Engineer: The target is diphthine--ammonia ligase: MIAKDTPFVASYSGGKDSTLALWRAVRAGARPLALLTMLDETGERSRSHGVSPAVLDAQAALLGLPRISGHASWGDYERVFVEKLGHAREMGAAAAVFGDIDLVAHRQWEEQVCLAAGLAPELPLWGEDRLALVREFVDAGFTARIVVIRRDLMADDYLGQVLDHALIARMLAEGIDPCGEAGEFHTLVTGGPLFGAPLALDVRGVRADGNYLSLDFGLAASI

The starting minibinder is: MDEDDLKTEEGLKKIVERLLKTGNSLIKLMYEESKDELNSPKGYRRFLSRFFKKFNFNIYDFLFR

A model of the two together, with the target as the first chain:
């Protein structure tokens, strides 16, 4: 568990796991300084397909946190990530928080990049039961929409739905891991305890990319 | 490479080899952890999905950009 009063940067995809990790760190009394996201080498497109920089900025604003963004090719991804962790350290971060649960290679990589940046790696969800974590997320009052699915694993009509206990039960009945840790689906968090207001989305349709189906959306207009 | 590479074991293997050539340390760690399952299209797809989930990355963008 991250120590009370520890200043940290959160590696933040906008999805349920990174949000729950952020939540647990905040509940432990640690101090979030910024969110860190990675974009493609142009900086114009999110590596999180279907999630634009504008959506990520709106999400960060509702969380009350600045967003550090890096952009990279795969060849320099690690170097850029370490550079942006260094930026967070210059802001006063002592730790970086990650939402990984049980994929050891992911944790090892996070330990390596944190060592290089002089930050302590913190994985608040590590080794915990996947189903229990998804239920905790819902029970805490977070709302998340399914924004990407693998069509070879899940029915198309999962796309766009809010992750709730009924949807979790449906996934279990259909043999789908409700945590989605192997990439079965991706989520975007739209509200909950850390949010000043709900993130309003304008859903425009769907987009297919090979085995993946993605929600096509942007920000809803403000009144 | 093209979208048909996603349909065959040989094509999926090419994708993994391309990722390994980038020098990305996460793909190297995952490969060493999982190489025994890289013997079928299903095994390769699960491997790639885990990799791309970490970075919220669409494999299609990797192939065609």
């Amino acid at each position: 568990m991250i120590a009370k009063d520890t200043p940290f940067v959160a590696s933040y995809s906008g999805g349920k796991d990174s949000t729950l990790a952020l939540w647990r760190a905040v509940r432990a009394g640690a101090r979030p300084l910024a969110l860190l996201t990675m974009l493609d080498e142009t900086g114009e497109r999110s590596r999180s397909h279907g999630v634009s920089p504008a959506v990520l900025d709106a999400q960060a604003a509702l969380l009350g946190l600045p967003r550090i963004s890096g952009h990279a090719s795969w060849g320099d991804y690690e170097r850029v990530f370490v550079e942006k962790l260094g930026h967070a350290r210059e802001m006063g971060a002592a730790a970086a928080v990650f939402g990984d649960i049980d994929l050891v290679a992911h944790r090892q990589w996070e330990e390596q990049v944190c060592l290089a940046a002089g930050l302590a790696p913190e994985l608040p969800l590590w080794g915990e039961d996947r189903l229990a974590l998804v239920r905790e997320f819902v029970d805490a009052g977070f709302t998340a929409r399914i924004v990407v699915i693998r069509r070879d694993l899940m029915a198309d009509d999962y796309l766009g739905q809010v992750l709730d206990h009924a949807l979790i039960a449906r996934m279990l009945a259909e043999g789908i891991d409700p945590c989605g840790e192997a990439g079965e689906f991706h989520t975007l968090v739209t509200g909950g305890p850390l949010f000043g207001a709900p993130l309003a989305l304008d859903v425009r349709g769907v987009r297919a990319d090979g085995n993946y189906l993605s929600l096509d959306f942007g920000l809803a207009a403000s009144i | 490479m093209d979208e048909d590479d996603l349909k065959t074991e040989e094509g999926l293997k090419k994708i993994v080899e391309r990722l390994l050539k980038t020098g990305n340390s996460l793909i190297k760690l995952m490969y060493e952890e999982s190489k025994d399952e890289l013997n079928s299209p299903k095994g390769y797809r699960r491997f790639l999905s885990r990799f791309f989930k970490k970075f919220n990355f669409n494999i299609y963008d990797f192939l065609f950009r």

Analyst: All structures and binding effects here are computed, not measured.

Engineer: What does R65E do at the binder's C-terminus?

Analyst: R65 forms a salt bridge with target D40 but also lies near the positive charge of target R45. The substitution is computed to be favorable and becomes the baseline. E65 hydrogen-bonds to target W74. That bond and relief from R45 may outweigh the lost bridge and a new like-charge neighbor, target E41.

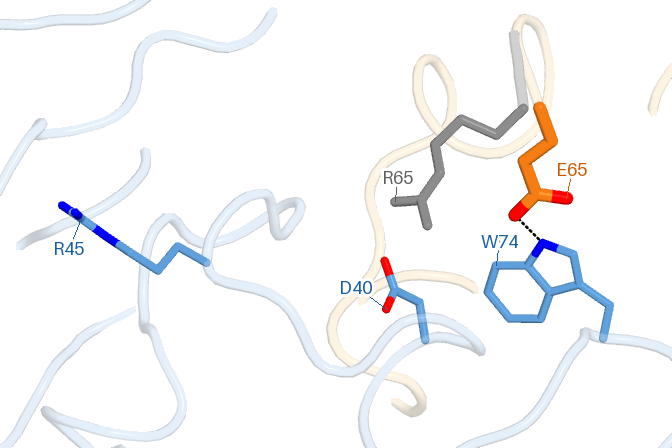
R65E, with the old side chain in gray, the new one in orange, and target D40, R45 and W74 in blue. These views use one predicted model apiece and draw its polar contacts as dashes; the text goes by what most predictions agree on, which may be fewer bonds.

Engineer: What about F57E, in the loop between binder helices 4 and 5?

Analyst: F57 rests against target D40 and W74. Predicted affinity is essentially unchanged, so the baseline stays. E57 lies against target H49 instead. Binder D61 gains a hydrogen bond to target S48 while binder S25 loses one to target W109, so the changes may cancel.

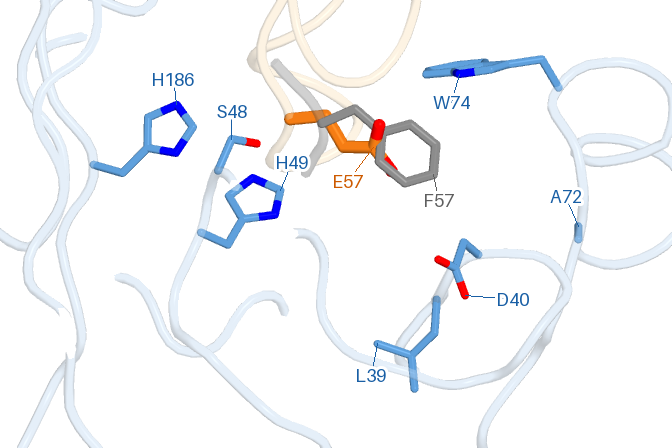
F57E near target D40, H49 and W74.

Engineer: How does L29G in helix 3 fare?

Analyst: L29 sits against target Q108 and W109. Glycine is expected to reduce affinity, and leucine stays. G29 only grazes target A105, and binder K54 loses its packing against target W109 and E110. Removing the side chain probably leaves a gap, and glycine may also loosen the helix.

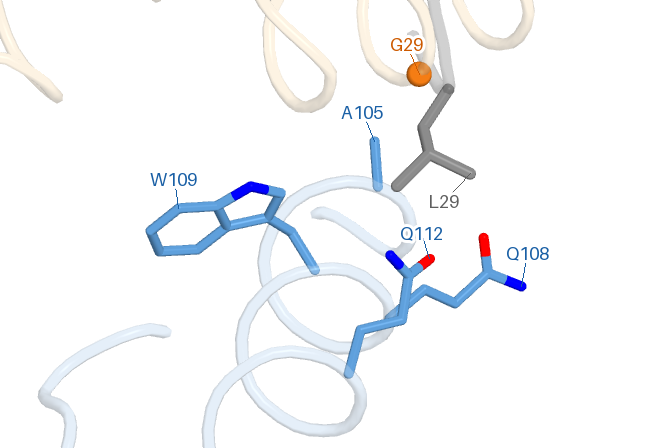
L29G beside target A105, Q108 and W109.

Engineer: Back in the loop, what happens with F57R?

Analyst: The baseline phenylalanine contacts target D40 and W74. This mutant is computed to be strongly favorable and is carried forward. R57 keeps both contacts. Binder D61 gains hydrogen bonds to target S48 and the R47 backbone, and binder F64 settles against R47, though binder K53 leaves target H186. Arginine plausibly suits this spot because it can lie along tryptophan while bringing positive charge near D40, which neither phenylalanine nor glutamate supplies.

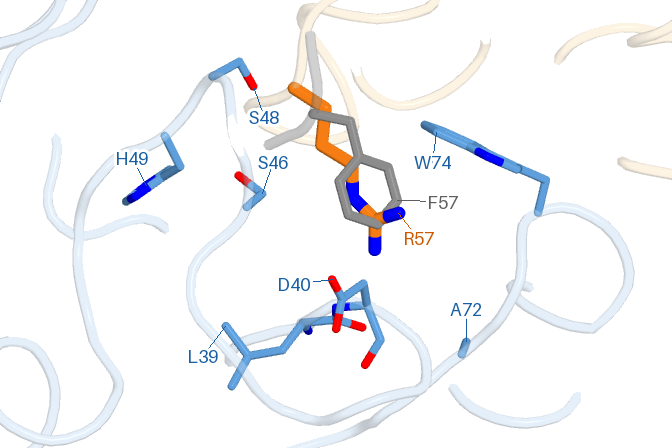
F57R among target D40, S48, A72 and W74.

Engineer: And E33Q in helix 3?

Analyst: E33 touches target V104 and hydrogen-bonds to the A105 backbone. The computed effect is neutral, so glutamate remains. Q33 keeps the backbone bond and adds one to target Q108, but binder L29 loses its contact with Q108, perhaps an even trade.

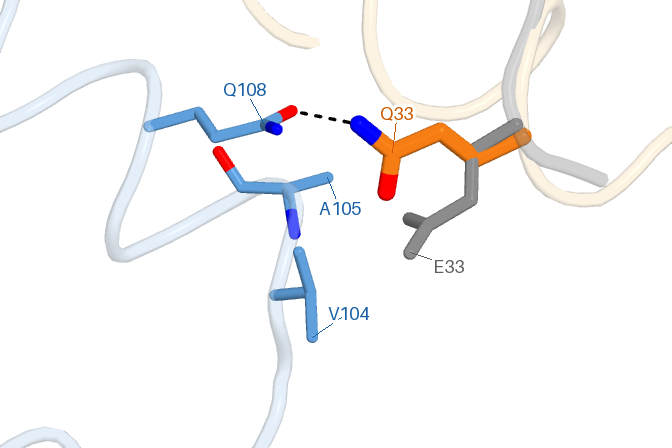
E33Q with target V104, A105 and Q108.

Engineer: What does D61N do in helix 5?

Analyst: D61 hydrogen-bonds to the backbone of target R47 and S48, and to the S48 side chain. Asparagine is expected to reduce affinity sharply and is not kept. The mutant cannot be placed reliably on the target, so its contacts are unknown. Possibly this loop needs a charged carboxylate, with both oxygens able to accept hydrogen bonds.

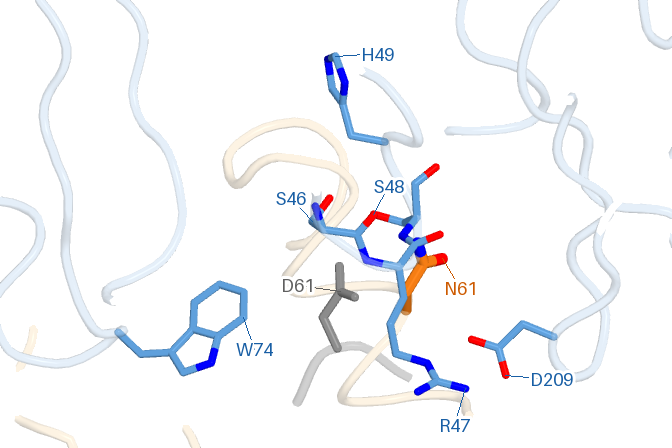
D61N superimposed on the baseline pose, near target S46, R47 and S48.

Engineer: What about D61L at the same position?

Analyst: It replaces the same aspartate, bonded to target R47 and S48. This too is computed to be highly unfavorable, so D61 stays. L61 leans on R47, but its side chain cannot hydrogen-bond. Contacts rearrange elsewhere, with binder Y60 losing target Y212. Since neither an amide nor a hydrocarbon serves, the carboxylate itself seems to matter.

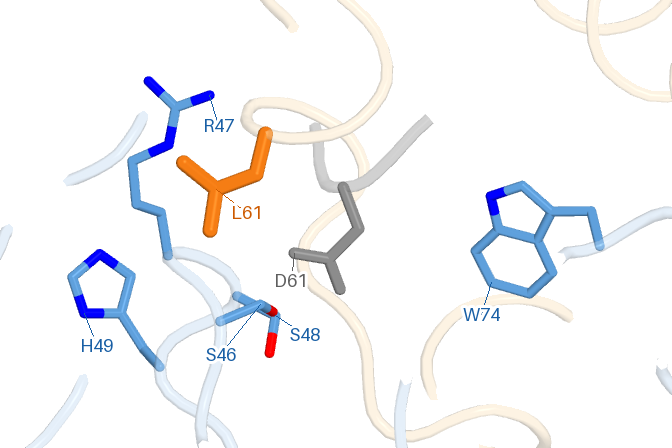
D61L beside target R47, S48 and H49.

Engineer: How does its helix 5 neighbor respond to F62Y?

Analyst: F62 lies against target W74. Tyrosine is expected to reduce affinity greatly, leaving the baseline as it is. No dependable binding arrangement emerges. The only addition is a hydroxyl, which may be crowded or lack a polar partner beside W74.

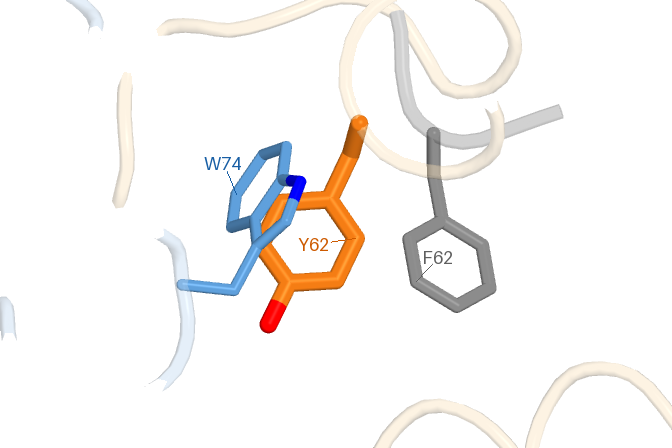
F62Y overlaid on the baseline pose, with target W74.

Engineer: And F62P?

Analyst: Again the ring against target W74 is replaced. The substitution is computed to be unfavorable, though less so than tyrosine, and F62 stays. P62 hardly reaches W74. Binder L19 gains contact with that tryptophan, but binder E65 loses its bond to it, and binder D61 and F64 lose contacts with target R47. Proline likely both removes packing surface and distorts helix 5.

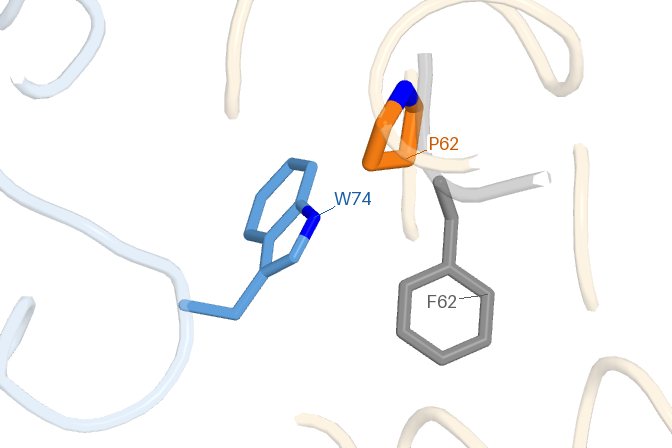
F62P next to target W74.

Engineer: What happens with S25Y in helix 3?

Analyst: S25 hydrogen-bonds to target E78 and W109. The mutant is computed to be very unfavorable and is set aside. Its position on the target is uncertain, so no contacts explain the result. Tyrosine retains a hydroxyl, but on a bulky ring that probably cannot fit where serine does.

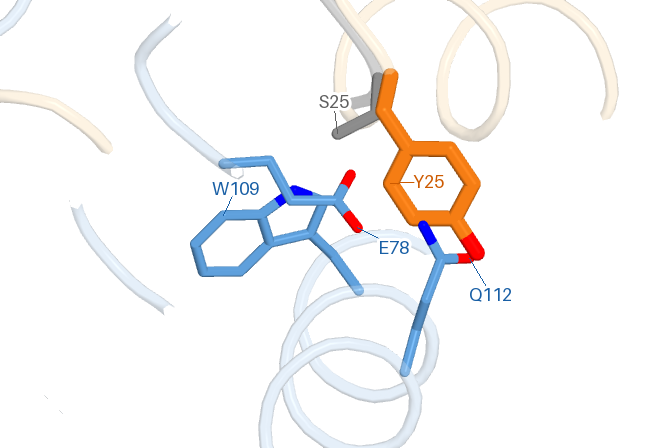
S25Y placed on the baseline pose, with target E78, W109 and Q112.

Engineer: What about T22S in helix 2?

Analyst: T22 nestles against target W74. Serine is expected to reduce affinity, so threonine is retained. S22 makes only glancing contact with target W74 and G75. The missing methyl group apparently provides useful packing against the tryptophan.

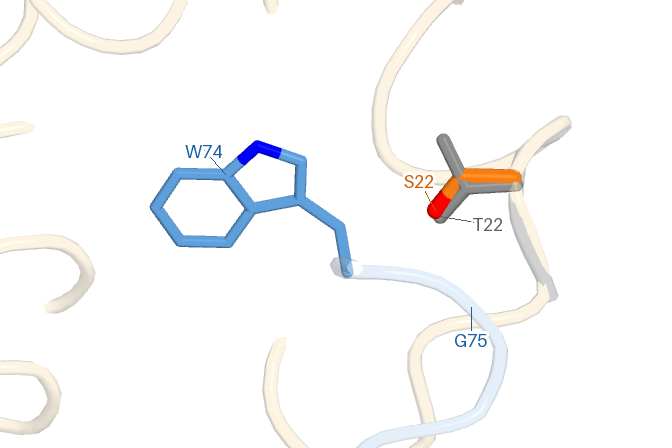
T22S near target W74 and G75.

Engineer: How does F55Y in helix 4 compare with the baseline?

Analyst: F55 contacts the aromatic target residues W74 and Y77. The computed effect is strongly unfavorable, and phenylalanine stays. The prediction gives no trustworthy placement for this mutant. As at binder position 62, a hydroxyl may be hard to accommodate in a snug, largely nonpolar site.

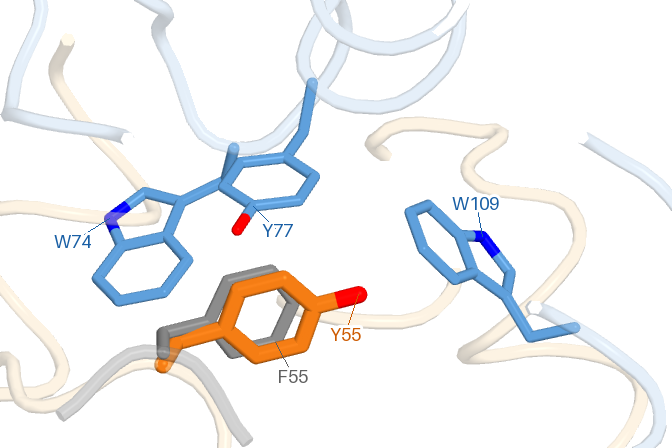
F55Y superimposed on the baseline pose, among target W74, Y77 and W109.

Engineer: Returning to binder position 25, what does S25H do?

Analyst: The serine's partners are still target E78 and W109. Histidine is computed to be unfavorable and is not adopted. H25 bonds to target E78 and Q112 and touches W109 without bonding to it. Among other shifts, binder K53 loses its salt bridge to target E181, and binder K54 loses contact with W109. Together with tyrosine's larger penalty, this suggests that bulk here disturbs the wider fit, even when it brings new bonds.

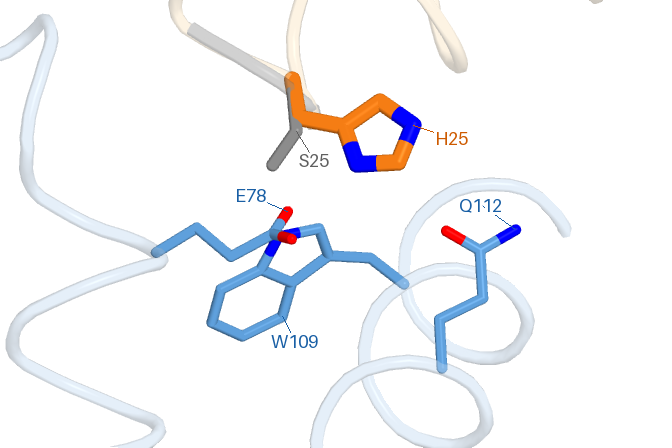
S25H with target E78, W109 and Q112.

Engineer: What about N56H, in the loop after helix 4?

Analyst: In this baseline, N56 only brushes target S13, S46, S48, H49 and H186. Affinity is expected to stay about the same, and the baseline holds. H56 fits against target R45 and H186 and makes a backbone hydrogen bond with H49. Neighboring binder residues exchange contacts, and the bridge from binder K53 to target E181 disappears, which may offset the gains.

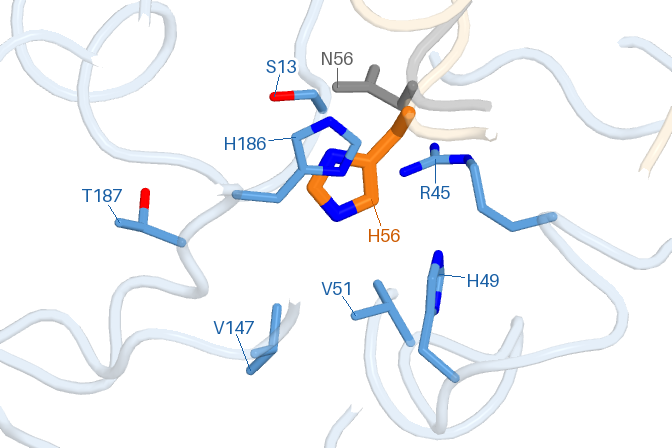
N56H among target R45, H49 and H186.

Engineer: What follows from R50Y in helix 4?

Analyst: R50 rests on target L103 and has a backbone hydrogen bond with target H106. Tyrosine is expected to reduce affinity substantially, so arginine remains. Y50 contacts target L103 and A182, but the H106 bond is gone, as are the bonds from binder D61 to the target R47 and S48 backbone. The rigid ring may alter how the binder sits, with costs well beyond its own site.

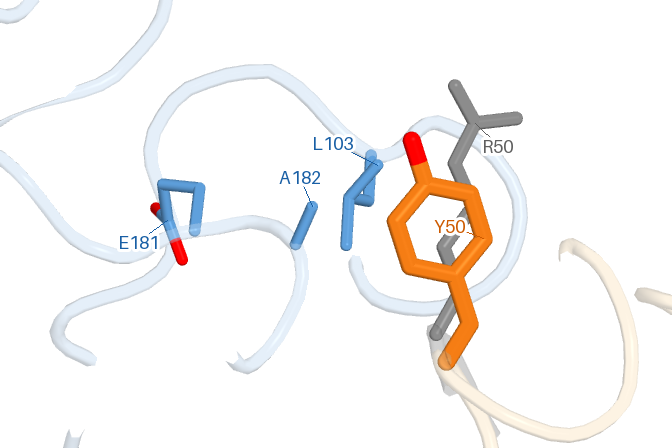
R50Y beside target L103, E181 and A182.

Engineer: And Y60V in helix 5?

Analyst: Y60 lies across target D209, G210 and Y212. Valine is computed to be highly unfavorable and is dropped. V60 has no consistent contact with the target, and the binder shifts, breaking its K53 bridge to target E181 and its D61 bond to the target R47 backbone. Valine is probably too short to reach a patch that helps hold the binder in position.

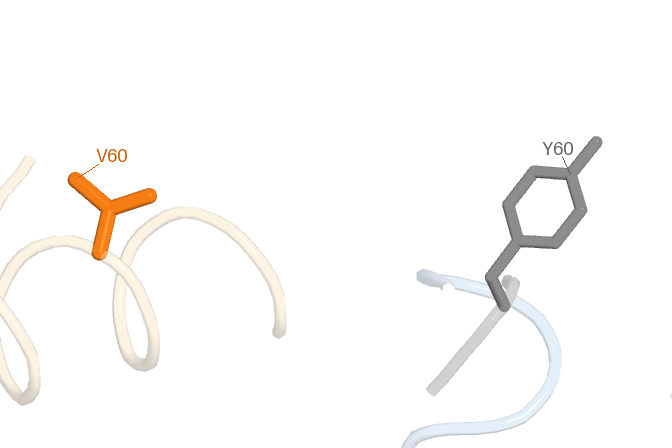
Y60V, with the old binder overlaid on the new pose and no target residue close enough to draw.

Engineer: What does F51I do in helix 4?

Analyst: F51 is another ring against target W74. Isoleucine is expected to enhance affinity, and this mutant becomes the baseline. I51 still touches W74, binder L19 and I27 now join it, and binder L29 reaches target A105. Binder R50 loses its contacts with target L103 and H106, and binder K53 its packing on target E181. The smaller hydrophobic side chain may let its neighbors close more tightly around the tryptophan.

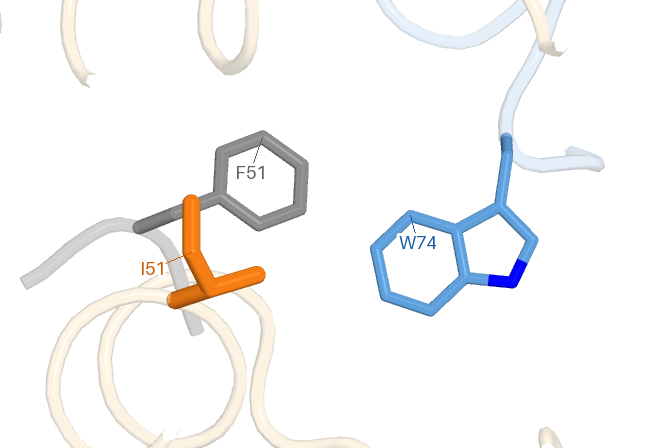
F51I against target W74.

Engineer: How does E33Q fare on this baseline?

Analyst: Here E33, in helix 3, bonds to the backbone of target V104 and A105 and rests against A105. Once more, predicted affinity hardly changes, so E33 stays. Q33 keeps the A105 bond and swaps the V104 bond for one to target Q108, while binder L29 loses contact with A105. Both comparisons suggest that this position does not need a charge.

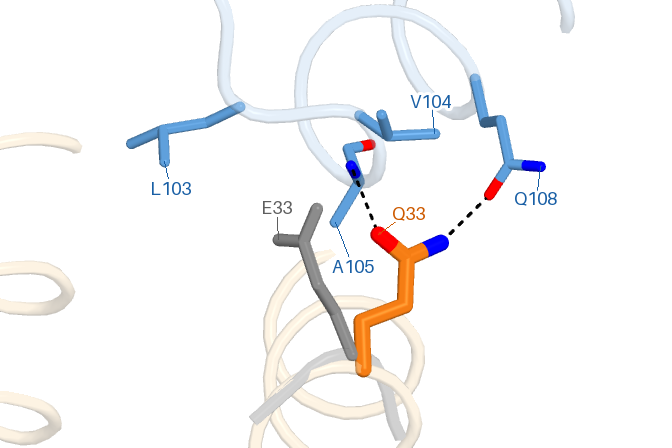
E33Q near target L103, V104, A105 and Q108.

Engineer: Which design ranks highest overall?

Analyst: The one carrying R65E, F57R and F51I, which together are expected to enhance affinity greatly over the start: MDEDDLKTEEGLKKIVERLLKTGNSLIKLMYEESKDELNSPKGYRRFLSRIFKKFNRNIYDFLFE

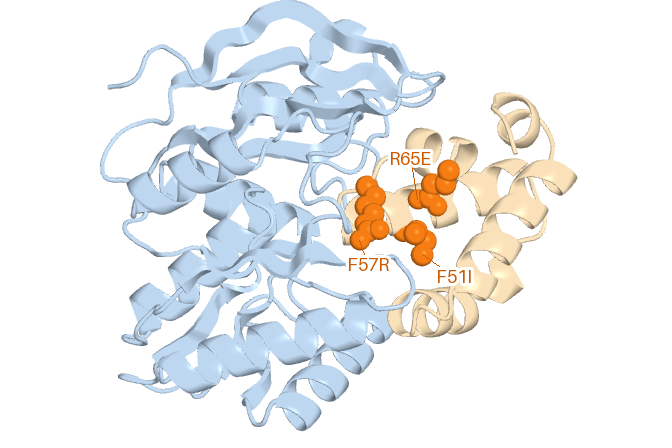
The whole final complex, with the target in pale blue, the binder in pale orange, and binder I51, R57 and E65 side chains as orange spheres.

Engineer: What does this target want from a binder?

Analyst: The predictions favor a close, mostly nonpolar enclosure of target W74, formed by binder L19, T22, I27, I51, F52, F55 and F62. Shape matters: isoleucine is preferred to phenylalanine at 51, threonine to serine at 22, and phenylalanine to tyrosine at 55 and 62. Nearby, they favor arginine at binder position 57, spanning target D40 and W74, and glutamate over arginine at 65, although E65 shows no steady contact in the final model.

Around that center, they favor binder D61's carboxylate at the target R47 and S48 loop, and binder Y60's long aromatic side chain at target D209 and G210. Beside target W109, they favor a small hydrogen-bonding serine at binder position 25 and a hydrophobic leucine at 29. Binder K54 forms salt bridges with target D100 and E110, though no mutant tests it.

Binder position 33 tolerates glutamine, and 56 histidine. The predictions argue against bulk at 25, glycine at 29, tyrosine at 50, 55 or 62, a short side chain at 60, an uncharged one at 61, and proline at 62.